Biochemist: The target is a MoaD/ThiS family protein from a Deltaproteobacteria bacterium.

Target sequence: MWRSSWPTMTRSRKVKVKIKFFAGLRKFSPDGDGFGELSIEDDSTVADILKALKVPPEKPSIILINGVHGDRDSSINDGDTISVFPPVAGG

Starting minibinder sequence: SEIFKLFLAQLTEDEKREVQREAEKLGGVEDIYILAAAAVAKVVKDPKRREEINEKAMEEFEKMQGQ

Folding the sequences together gives this model.
């Protein structure tokens, strides 16, 4: 059956995530209070979320996902909480 | 380190001992906040409690910095 190789039509799925910004990064939230809730494509990464919120891609940031260290390339799941902190050098 | 103490202040005595032990194993991490969060994650398994610990540690640290 030659048609078995046709691409399956994919359904776009949205996931809801909470994002929290801390310290001097609070300004990147929608209201500047450090909190946001986003509906975004289920194949999105943390980088996609930060881009949507206009965080510069080179801005040094510590990324925690549900309390576990991640990075900008990390995948997200529905209900995830993503917390973004400035780096803390030494001490 | 000051920020590491802020993580420890939120733990039971047993948890402090385990986190300190895990942090020694991890070593070599450039950012002390990342080291502390990773060590706590090895010991505290509840995601909500991890988030609360991490967030409070940063909030208290920023108060100390006057920022």
């Amino acid at each position: 059956m030659w048609r078995s190789s046709w691409p399956t039509m994919t359904r776009s799925r949205k996931v809801k995530v909470k994002i929290k910004f801390f310290a001097g990064l609070r300004k990147f939230s929608p209201d500047g209070d450090g909190f946001g809730e986003l509906s975004i494509e289920d194949d999105s990464t943390v980088a996609d979320i930060l881009k949507a919120l206009k965080v510069p891609p080179e801005k040094p940031s510590i990324i925690l996902i549900n309390g576990v260290h991640g990075d900008r390339d990390s995948s997200i799941n529905d209900g995830d909480t993503i917390s973004v902190f400035p780096p803390v050098a030494g001490g | 380190s000051e920020i590491f103490k802020l993580f420890l202040a939120q733990l039971t005595e047993d948890e402090k001992r385990e986190v300190q032990r895990e942090a020694e194993k991890l070593g070599g991490v450039e950012d002390i906040y990342i080291l502390a969060a990773a060590a706590v994650a090895k010991v505290v398994k509840d995601p909500k409690r991890r988030e609360e610990i991490n967030e409070k540690a940063m909030e208290e640290f920023e108060k100390m910095q006057g920022q």

Structural biologist: Every structure and binding outcome we discuss comes from computation, not from experiment.

Biochemist: The first candidate changes binder Ile3 to Gln, Ile32 to Met, Tyr33 to Val and Pro47 to Asn. What do the original residues touch, and how does it fare?

Structural biologist: Ile3, in helix 1, rests on target Val88. In helix 3, Ile32 grazes target Val88 and Gly90, while Tyr33 lies against Ile62, Phe85 and Val88. Pro47, in helix 4, just reaches target Asn66. The combination is predicted to be strongly deleterious, with no reliable binding arrangement. Losing the aromatic ring may contribute, but the substitutions cannot be separated. The starting design remains the parent sequence, on which the next candidate is built.

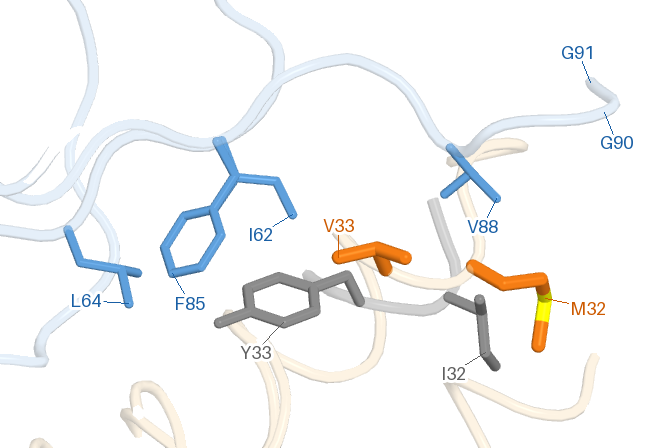
Binder Tyr33 to Val and Ile32 to Met, with old side chains gray, new ones orange, and target residues including Ile62, Phe85 and Val88 blue. Only one of the repeated predictions is pictured each time, with dashes for its possible hydrogen bonds; some don't hold up in repeat predictions, and the text doesn't count them.

Biochemist: What about binder Tyr33 to Phe alone, against that patch of target Ile62, Phe85 and Val88?

Structural biologist: That is predicted to be beneficial, and it becomes the parent sequence. Phe33 keeps those contacts and adds target Leu64. The patch is hydrophobic, so it probably suits a ring without a hydroxyl, which is costly to remove from water.

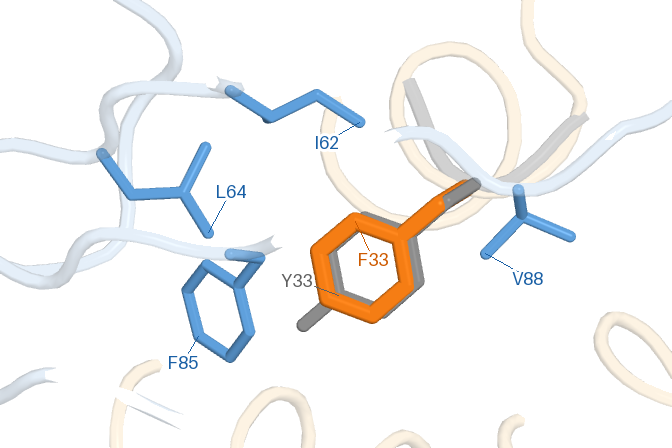
Binder Tyr33 to Phe beside target Ile62, Leu64, Phe85 and Val88.

Biochemist: In helix 4, binder Asn54 touches target Leu64 and hydrogen bonds to the backbone of Gly67. How does Asn54 to Ile do?

Structural biologist: It is predicted to be deleterious, so Asn54 stays. Ile54 contacts target Leu64, Gly67 and Phe85 without the hydrogen bond. Binder Arg50 loses target Gly67 and Val68, binder Met58 trades target Pro86 for Phe22, and binder Glu55 settles against target Lys20. The branched side chain may change how the helix sits.

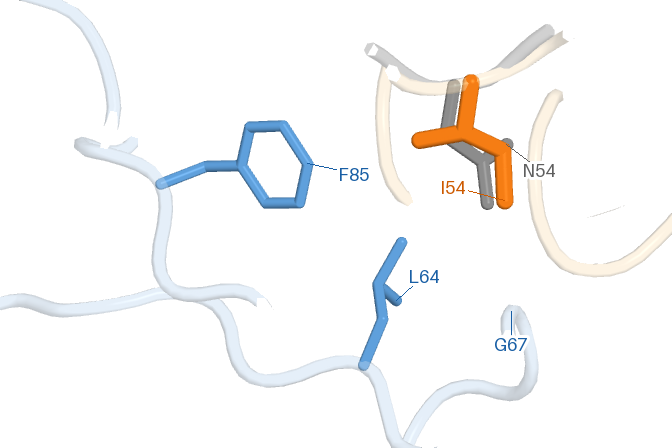
Binder Asn54 to Ile near target Leu64, Gly67 and Phe85.

Biochemist: A turn earlier, binder Arg50 lies across target Gly67 and Val68. What happens with Arg50 to Lys?

Structural biologist: In this parent sequence, it is predicted to be strongly deleterious. Lys50 only skims target Asn66, Gly67 and Val68, although binder Glu55 and Met58 gain packing. The charge is unchanged, so arginine's reach and flat guanidinium group may be what suits the target loop in this arrangement.

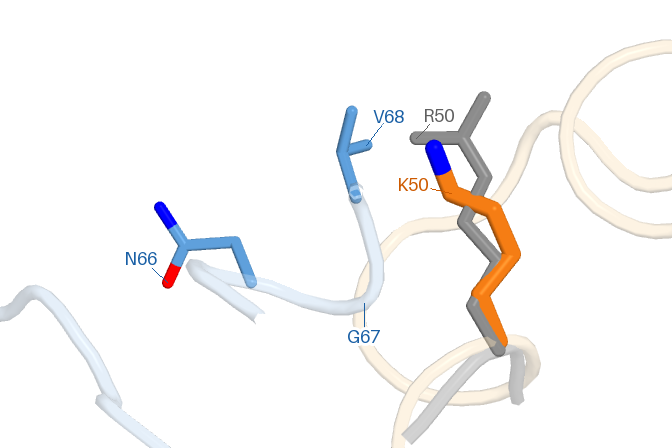
Binder Arg50 to Lys beside target Asn66, Gly67 and Val68.

Biochemist: Asp31, in a binder loop, contacts target Ile62 and Val88 and hydrogen bonds to the Val88 backbone. What does Asp31 to Ser do?

Structural biologist: The substitution is predicted to be strongly deleterious. Ser31 makes only faint contact with those residues, and the hydrogen bond disappears. Serine is probably too short to replace a carboxylate as the backbone's partner.

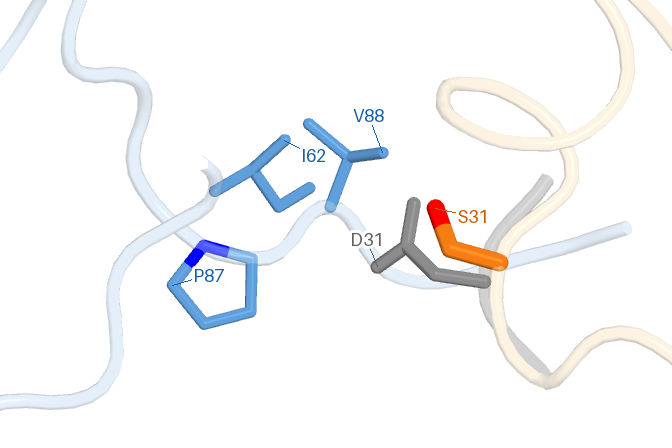
Binder Asp31 to Ser with target Ile62, Pro87 and Val88.

Biochemist: Binder Glu59, in helix 4, brushes target Phe22. What if Glu59 goes to Asp?

Structural biologist: That is predicted to be neutral and is not carried forward. Asp59 forms a salt bridge with target Arg26, but surface ion pairs compete with water, which may explain the lack of gain.

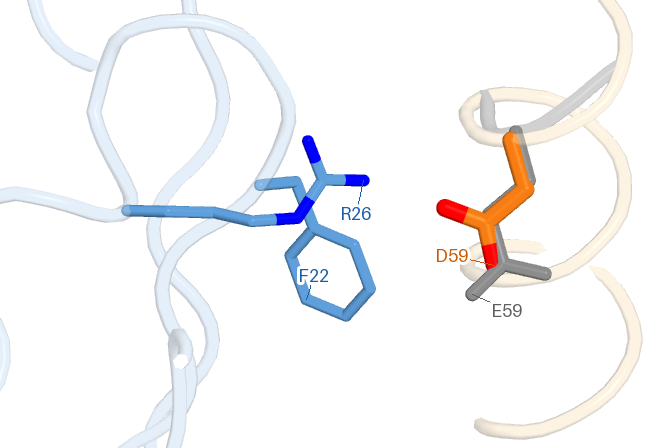
Binder Glu59 to Asp near target Phe22 and Arg26.

Biochemist: The next candidate combines binder Glu30 to Leu, Asp31 to Ala, Pro47 to Lys and Phe61 to Leu. How does it compare?

Structural biologist: In the parent sequence, loop residue Glu30 grazes target Gly90, Pro47 grazes target Asn66, and both Asp31 and helix 4's Phe61 engage target Val88. The candidate is predicted to be strongly deleterious and cannot be placed confidently. Alanine lacks Asp31's hydrogen-bonding group, a plausible cause that is not isolated here.

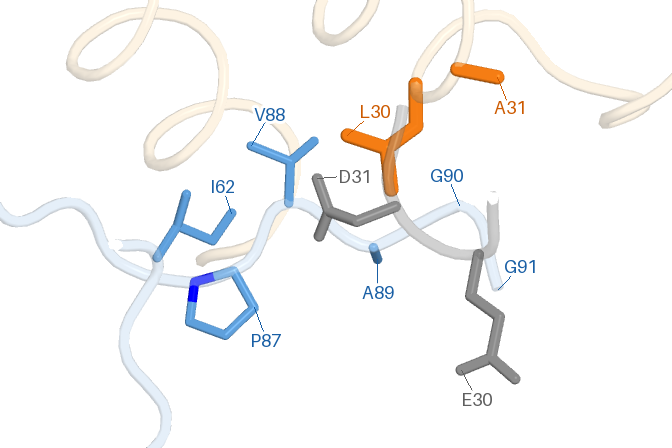
Binder Asp31 to Ala and Glu30 to Leu, overlaid on the parent sequence's pose, near target Ile62, Val88 and Gly90.

Biochemist: And binder Phe61 to Trp alone, where the ring meets target Val88?

Structural biologist: The larger ring is predicted to be neutral, so Phe61 stays. Trp61 rests on the same valine and finds no new partner, suggesting that its extra surface goes unused.

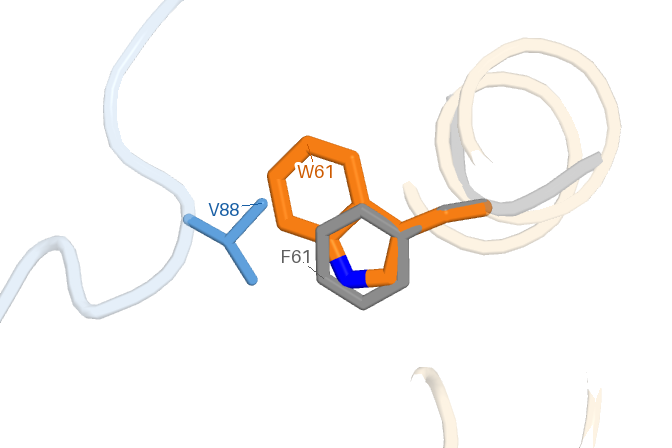
Binder Phe61 to Trp beside target Val88.

Biochemist: What about binder Asp31 to Ile, at the contact with target Ile62 and Val88?

Structural biologist: It is predicted to be strongly deleterious, leaving no trustworthy pose. Although the neighbouring target side chains are hydrophobic, isoleucine's side chain cannot hydrogen bond to the backbone, and that seems to matter more.

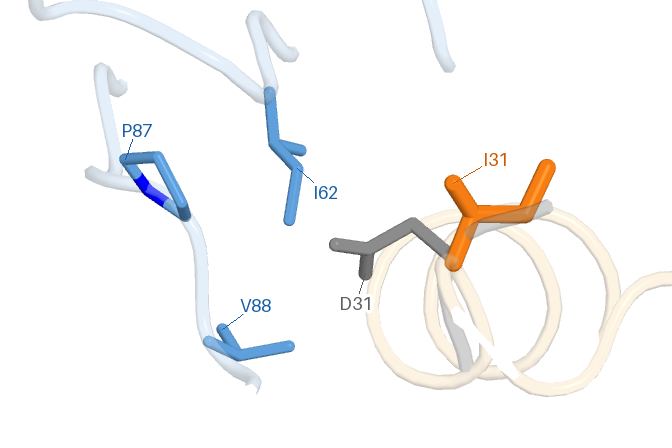
Binder Asp31 to Ile near target Ile62, Pro87 and Val88.

Biochemist: Binder Ala41, in helix 3, lightly touches target Gly67 and Val68. How does Ala41 to Ser fare?

Structural biologist: This one is predicted to be neutral and is not kept. Ser41 has the same marginal contacts, while binder Glu55 adds packing against target Lys20. The hydroxyl apparently finds no partner on the target.

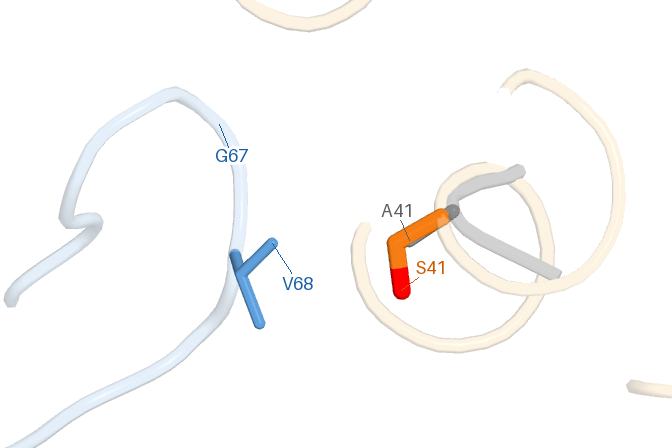
Binder Ala41 to Ser beside target Gly67 and Val68.

Biochemist: Now take binder Asp31 to Phe, Phe33 to Leu, Pro47 to Gln and Phe61 to Met together. What follows?

Structural biologist: Asp31, Phe33 and Phe61 all meet target Val88, with Phe33 also covering the hydrophobic patch, while Pro47 skims target Asn66. Replacing them is predicted to be strongly deleterious, and no dependable complex emerges. Disturbing several partners of Val88 could explain it, though no single substitution can be blamed.

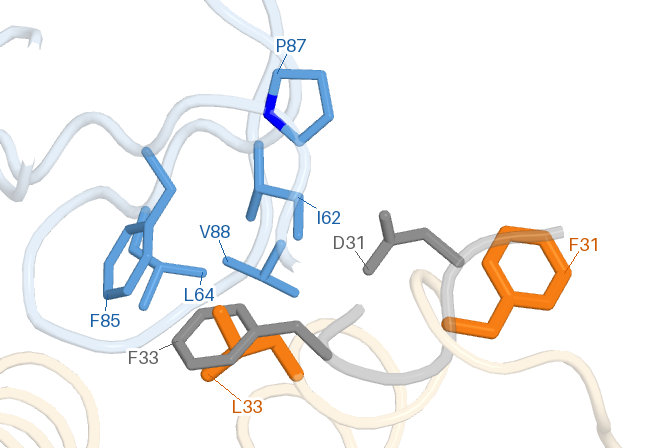
Binder Asp31 to Phe and Phe33 to Leu with target Ile62, Leu64, Phe85 and Val88.

Biochemist: How about binder Asp31 to Tyr, replacing the partner of the target Val88 backbone?

Structural biologist: Tyrosine is predicted to be strongly deleterious, with the binder's placement uncertain. Its hydroxyl can hydrogen bond, but probably lies too far out on a bulky ring to stand in for aspartate.

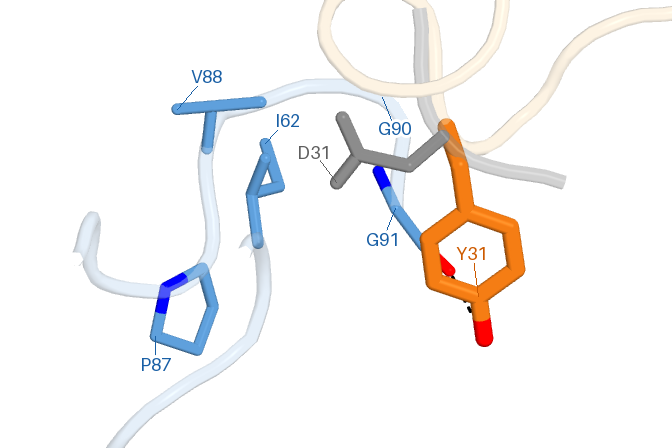
Binder Asp31 to Tyr near target Ile62, Pro87, Val88, Gly90 and Gly91.

Biochemist: Binder Glu55, in helix 4, forms a salt bridge with target Lys20 and leans on Phe22. What does Glu55 to Ile give?

Structural biologist: A candidate that is predicted to be strongly deleterious. There is no reliable pose to inspect, but isoleucine cannot pair with lysine's charge, so I suspect that this salt bridge helps position the helix.

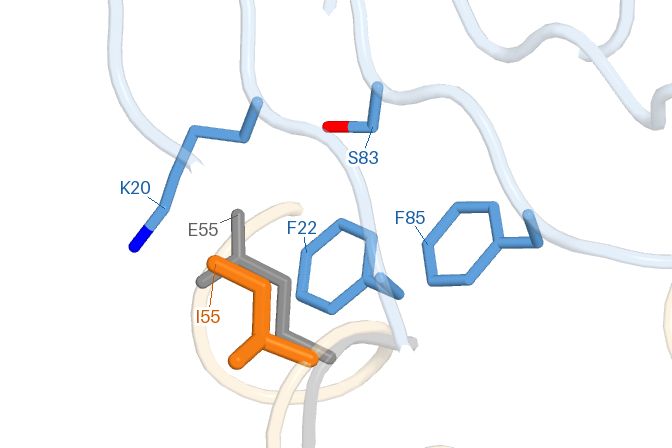
Binder Glu55 to Ile with target Lys20, Phe22, Ser83 and Phe85.

Biochemist: What about binder Arg50 to Glu, where arginine covers target Gly67 and Val68?

Structural biologist: The charge reversal is predicted to be strongly deleterious, and no convincing interface forms. Lost packing or the new negative charge could be responsible; the prediction does not distinguish them.

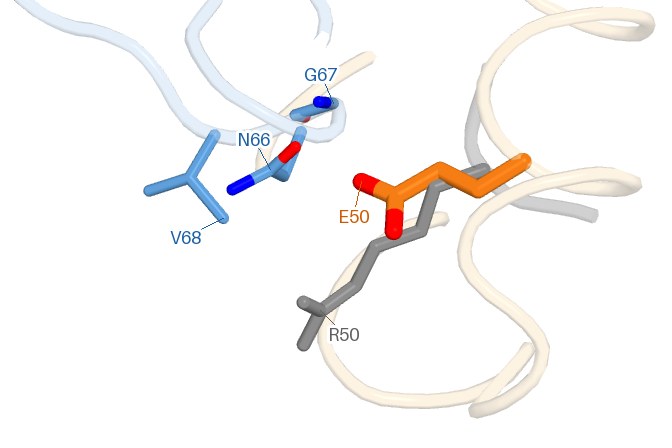
Binder Arg50 to Glu near target Asn66, Gly67 and Val68.

Biochemist: Binder Phe33 spans target Ile62, Leu64, Phe85 and Val88. How does Phe33 to Val compare?

Structural biologist: It is predicted to be deleterious. Val33 retains target Ile62 and Val88 but loses Leu64 and Phe85, and some helix 4 contacts shift. Being hydrophobic seems insufficient without the size to cover the patch.

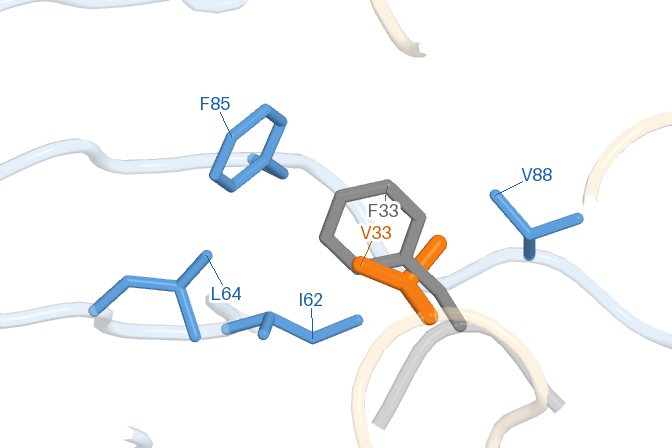
Binder Phe33 to Val beside target Ile62, Leu64, Phe85 and Val88.

Biochemist: Another candidate has binder Glu30 to Thr, Asp31 to Tyr, Phe33 to Met and Glu55 to Val. What is the result?

Structural biologist: On the target, the old residues respectively graze Gly90, bond to the Val88 backbone, cover the hydrophobic patch and pair with Lys20. This set is predicted to be strongly deleterious, with no credible pose. Asp31 to Tyr does that alone, so the others' effects are unclear. The parent sequence still carries only Tyr33 to Phe.

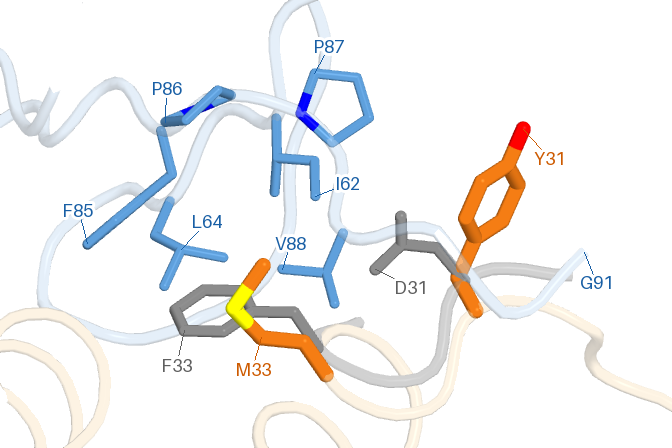
Binder Phe33 to Met and Asp31 to Tyr, overlaid on the parent sequence's pose, near target Ile62, Leu64, Phe85 and Val88.

Biochemist: What happens with binder Asn54 to Pro, where asparagine touches target Leu64 and bonds to the Gly67 backbone?

Structural biologist: It is predicted to be strongly beneficial and becomes the parent sequence. Pro54 keeps the Leu64 contact without the hydrogen bond. Binder Glu51 gains a salt bridge to target Lys20, while binder Glu55 packs against that lysine and hydrogen bonds to target Ser83. Binder Arg50 and Glu51 release target Val68 and Asn66, respectively. Proline usually disrupts helices, but here its compact ring may let helix 4 settle toward the target's strands in a way isoleucine does not.

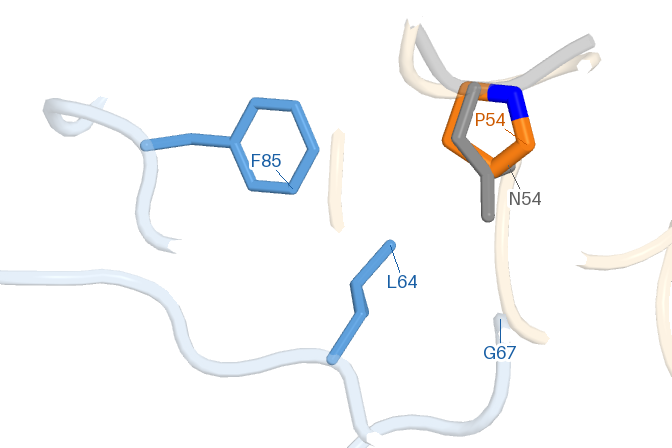
Binder Asn54 to Pro near target Leu64, Gly67 and Phe85.

Biochemist: In that parent sequence, what does binder Asp31 to Phe do at the contact with the target Val88 backbone?

Structural biologist: The substitution is predicted to be strongly deleterious, and the binder has no well-defined placement. As with serine, isoleucine and tyrosine, the likely problem is losing a short carboxylate suited to that backbone.

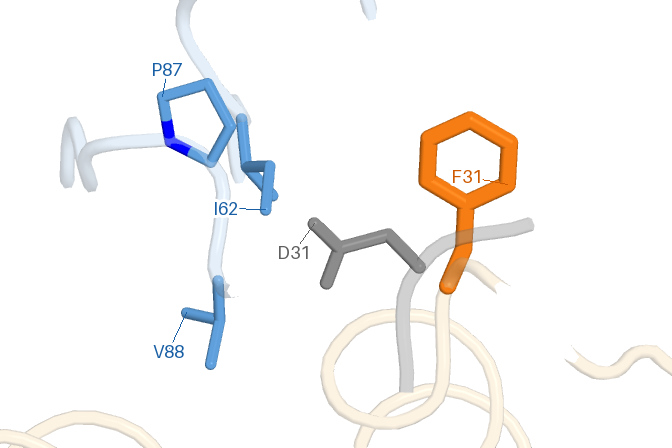
Binder Asp31 to Phe beside target Ile62, Pro87 and Val88.

Biochemist: How about binder Ile32 to Thr, Ala38 to Lys, Arg50 to Lys and Glu59 to Lys together?

Structural biologist: In this parent sequence, Ile32 rests on target Val88 and Gly90, Arg50 on target Gly67 and Glu59 on target Phe22. Ala38, in helix 3, has no consistent target contact. The combination is predicted to be beneficial and is carried forward. Thr32 only brushes target Val88, Gly90 and Gly91, Lys38 reaches target His69, and Lys50 and Lys59 retain their predecessors' contacts. The His69 contact may help, but no substitution can be credited individually. Arg50 to Lys, strongly deleterious in the earlier prediction, may be tolerated because arginine has already lost target Val68, or the other changes may offset its cost.

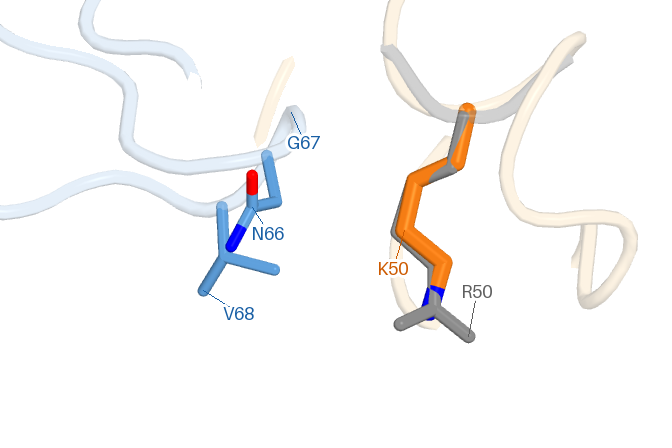
Binder Arg50 to Lys with target Asn66, Gly67 and Val68.

Biochemist: Which design is best overall?

Structural biologist: That candidate, whose predicted interface is confident and far better than the starting design's. It carries Ile32 to Thr, Tyr33 to Phe, Ala38 to Lys, Arg50 to Lys, Asn54 to Pro and Glu59 to Lys.

Final sequence: SEIFKLFLAQLTEDEKREVQREAEKLGGVEDTFILAAKAVAKVVKDPKRKEEIPEKAMKEFEKMQGQ

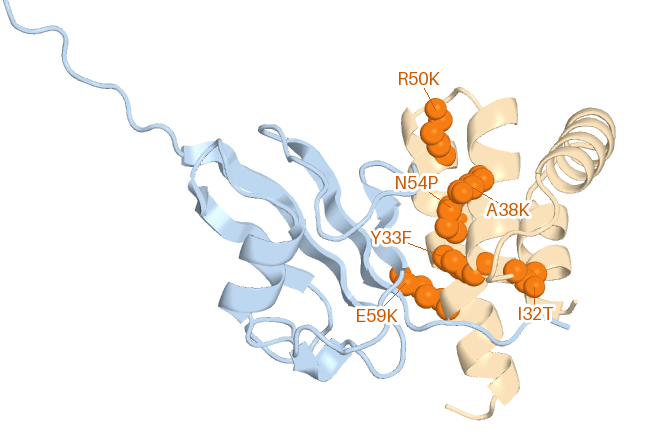
The final complex, with the target pale blue, the binder pale orange and side chains that differ from the start as orange spheres.

Biochemist: So what does this target want from a binder?

Structural biologist: The predictions favor hydrophobic packing flanked by precise polar contacts. Binder position 33 does best with phenylalanine over target Ile62, Phe85 and Val88, and position 31 with aspartate bonded to the Val88 backbone. In helix 4, they favor Pro54 against target Leu64, with binder Glu51 and Glu55 pairing with target Lys20 and Glu55 also reaching target Ser83.

Binder Ile3, Ile34 and Met58 add packing, and binder Glu62 pairs with target Arg26, though none is varied alone. Position 61 accepts phenylalanine or tryptophan, and positions 41 and 59 tolerate the conservative substitutions tried. Thr32 and the new lysines are supported only as a group.

The predictions argue against replacing binder Asp31, shrinking Phe33 to valine, putting isoleucine at 54 or 55, or placing glutamate at 50, where even lysine appears to depend on the surrounding sequence.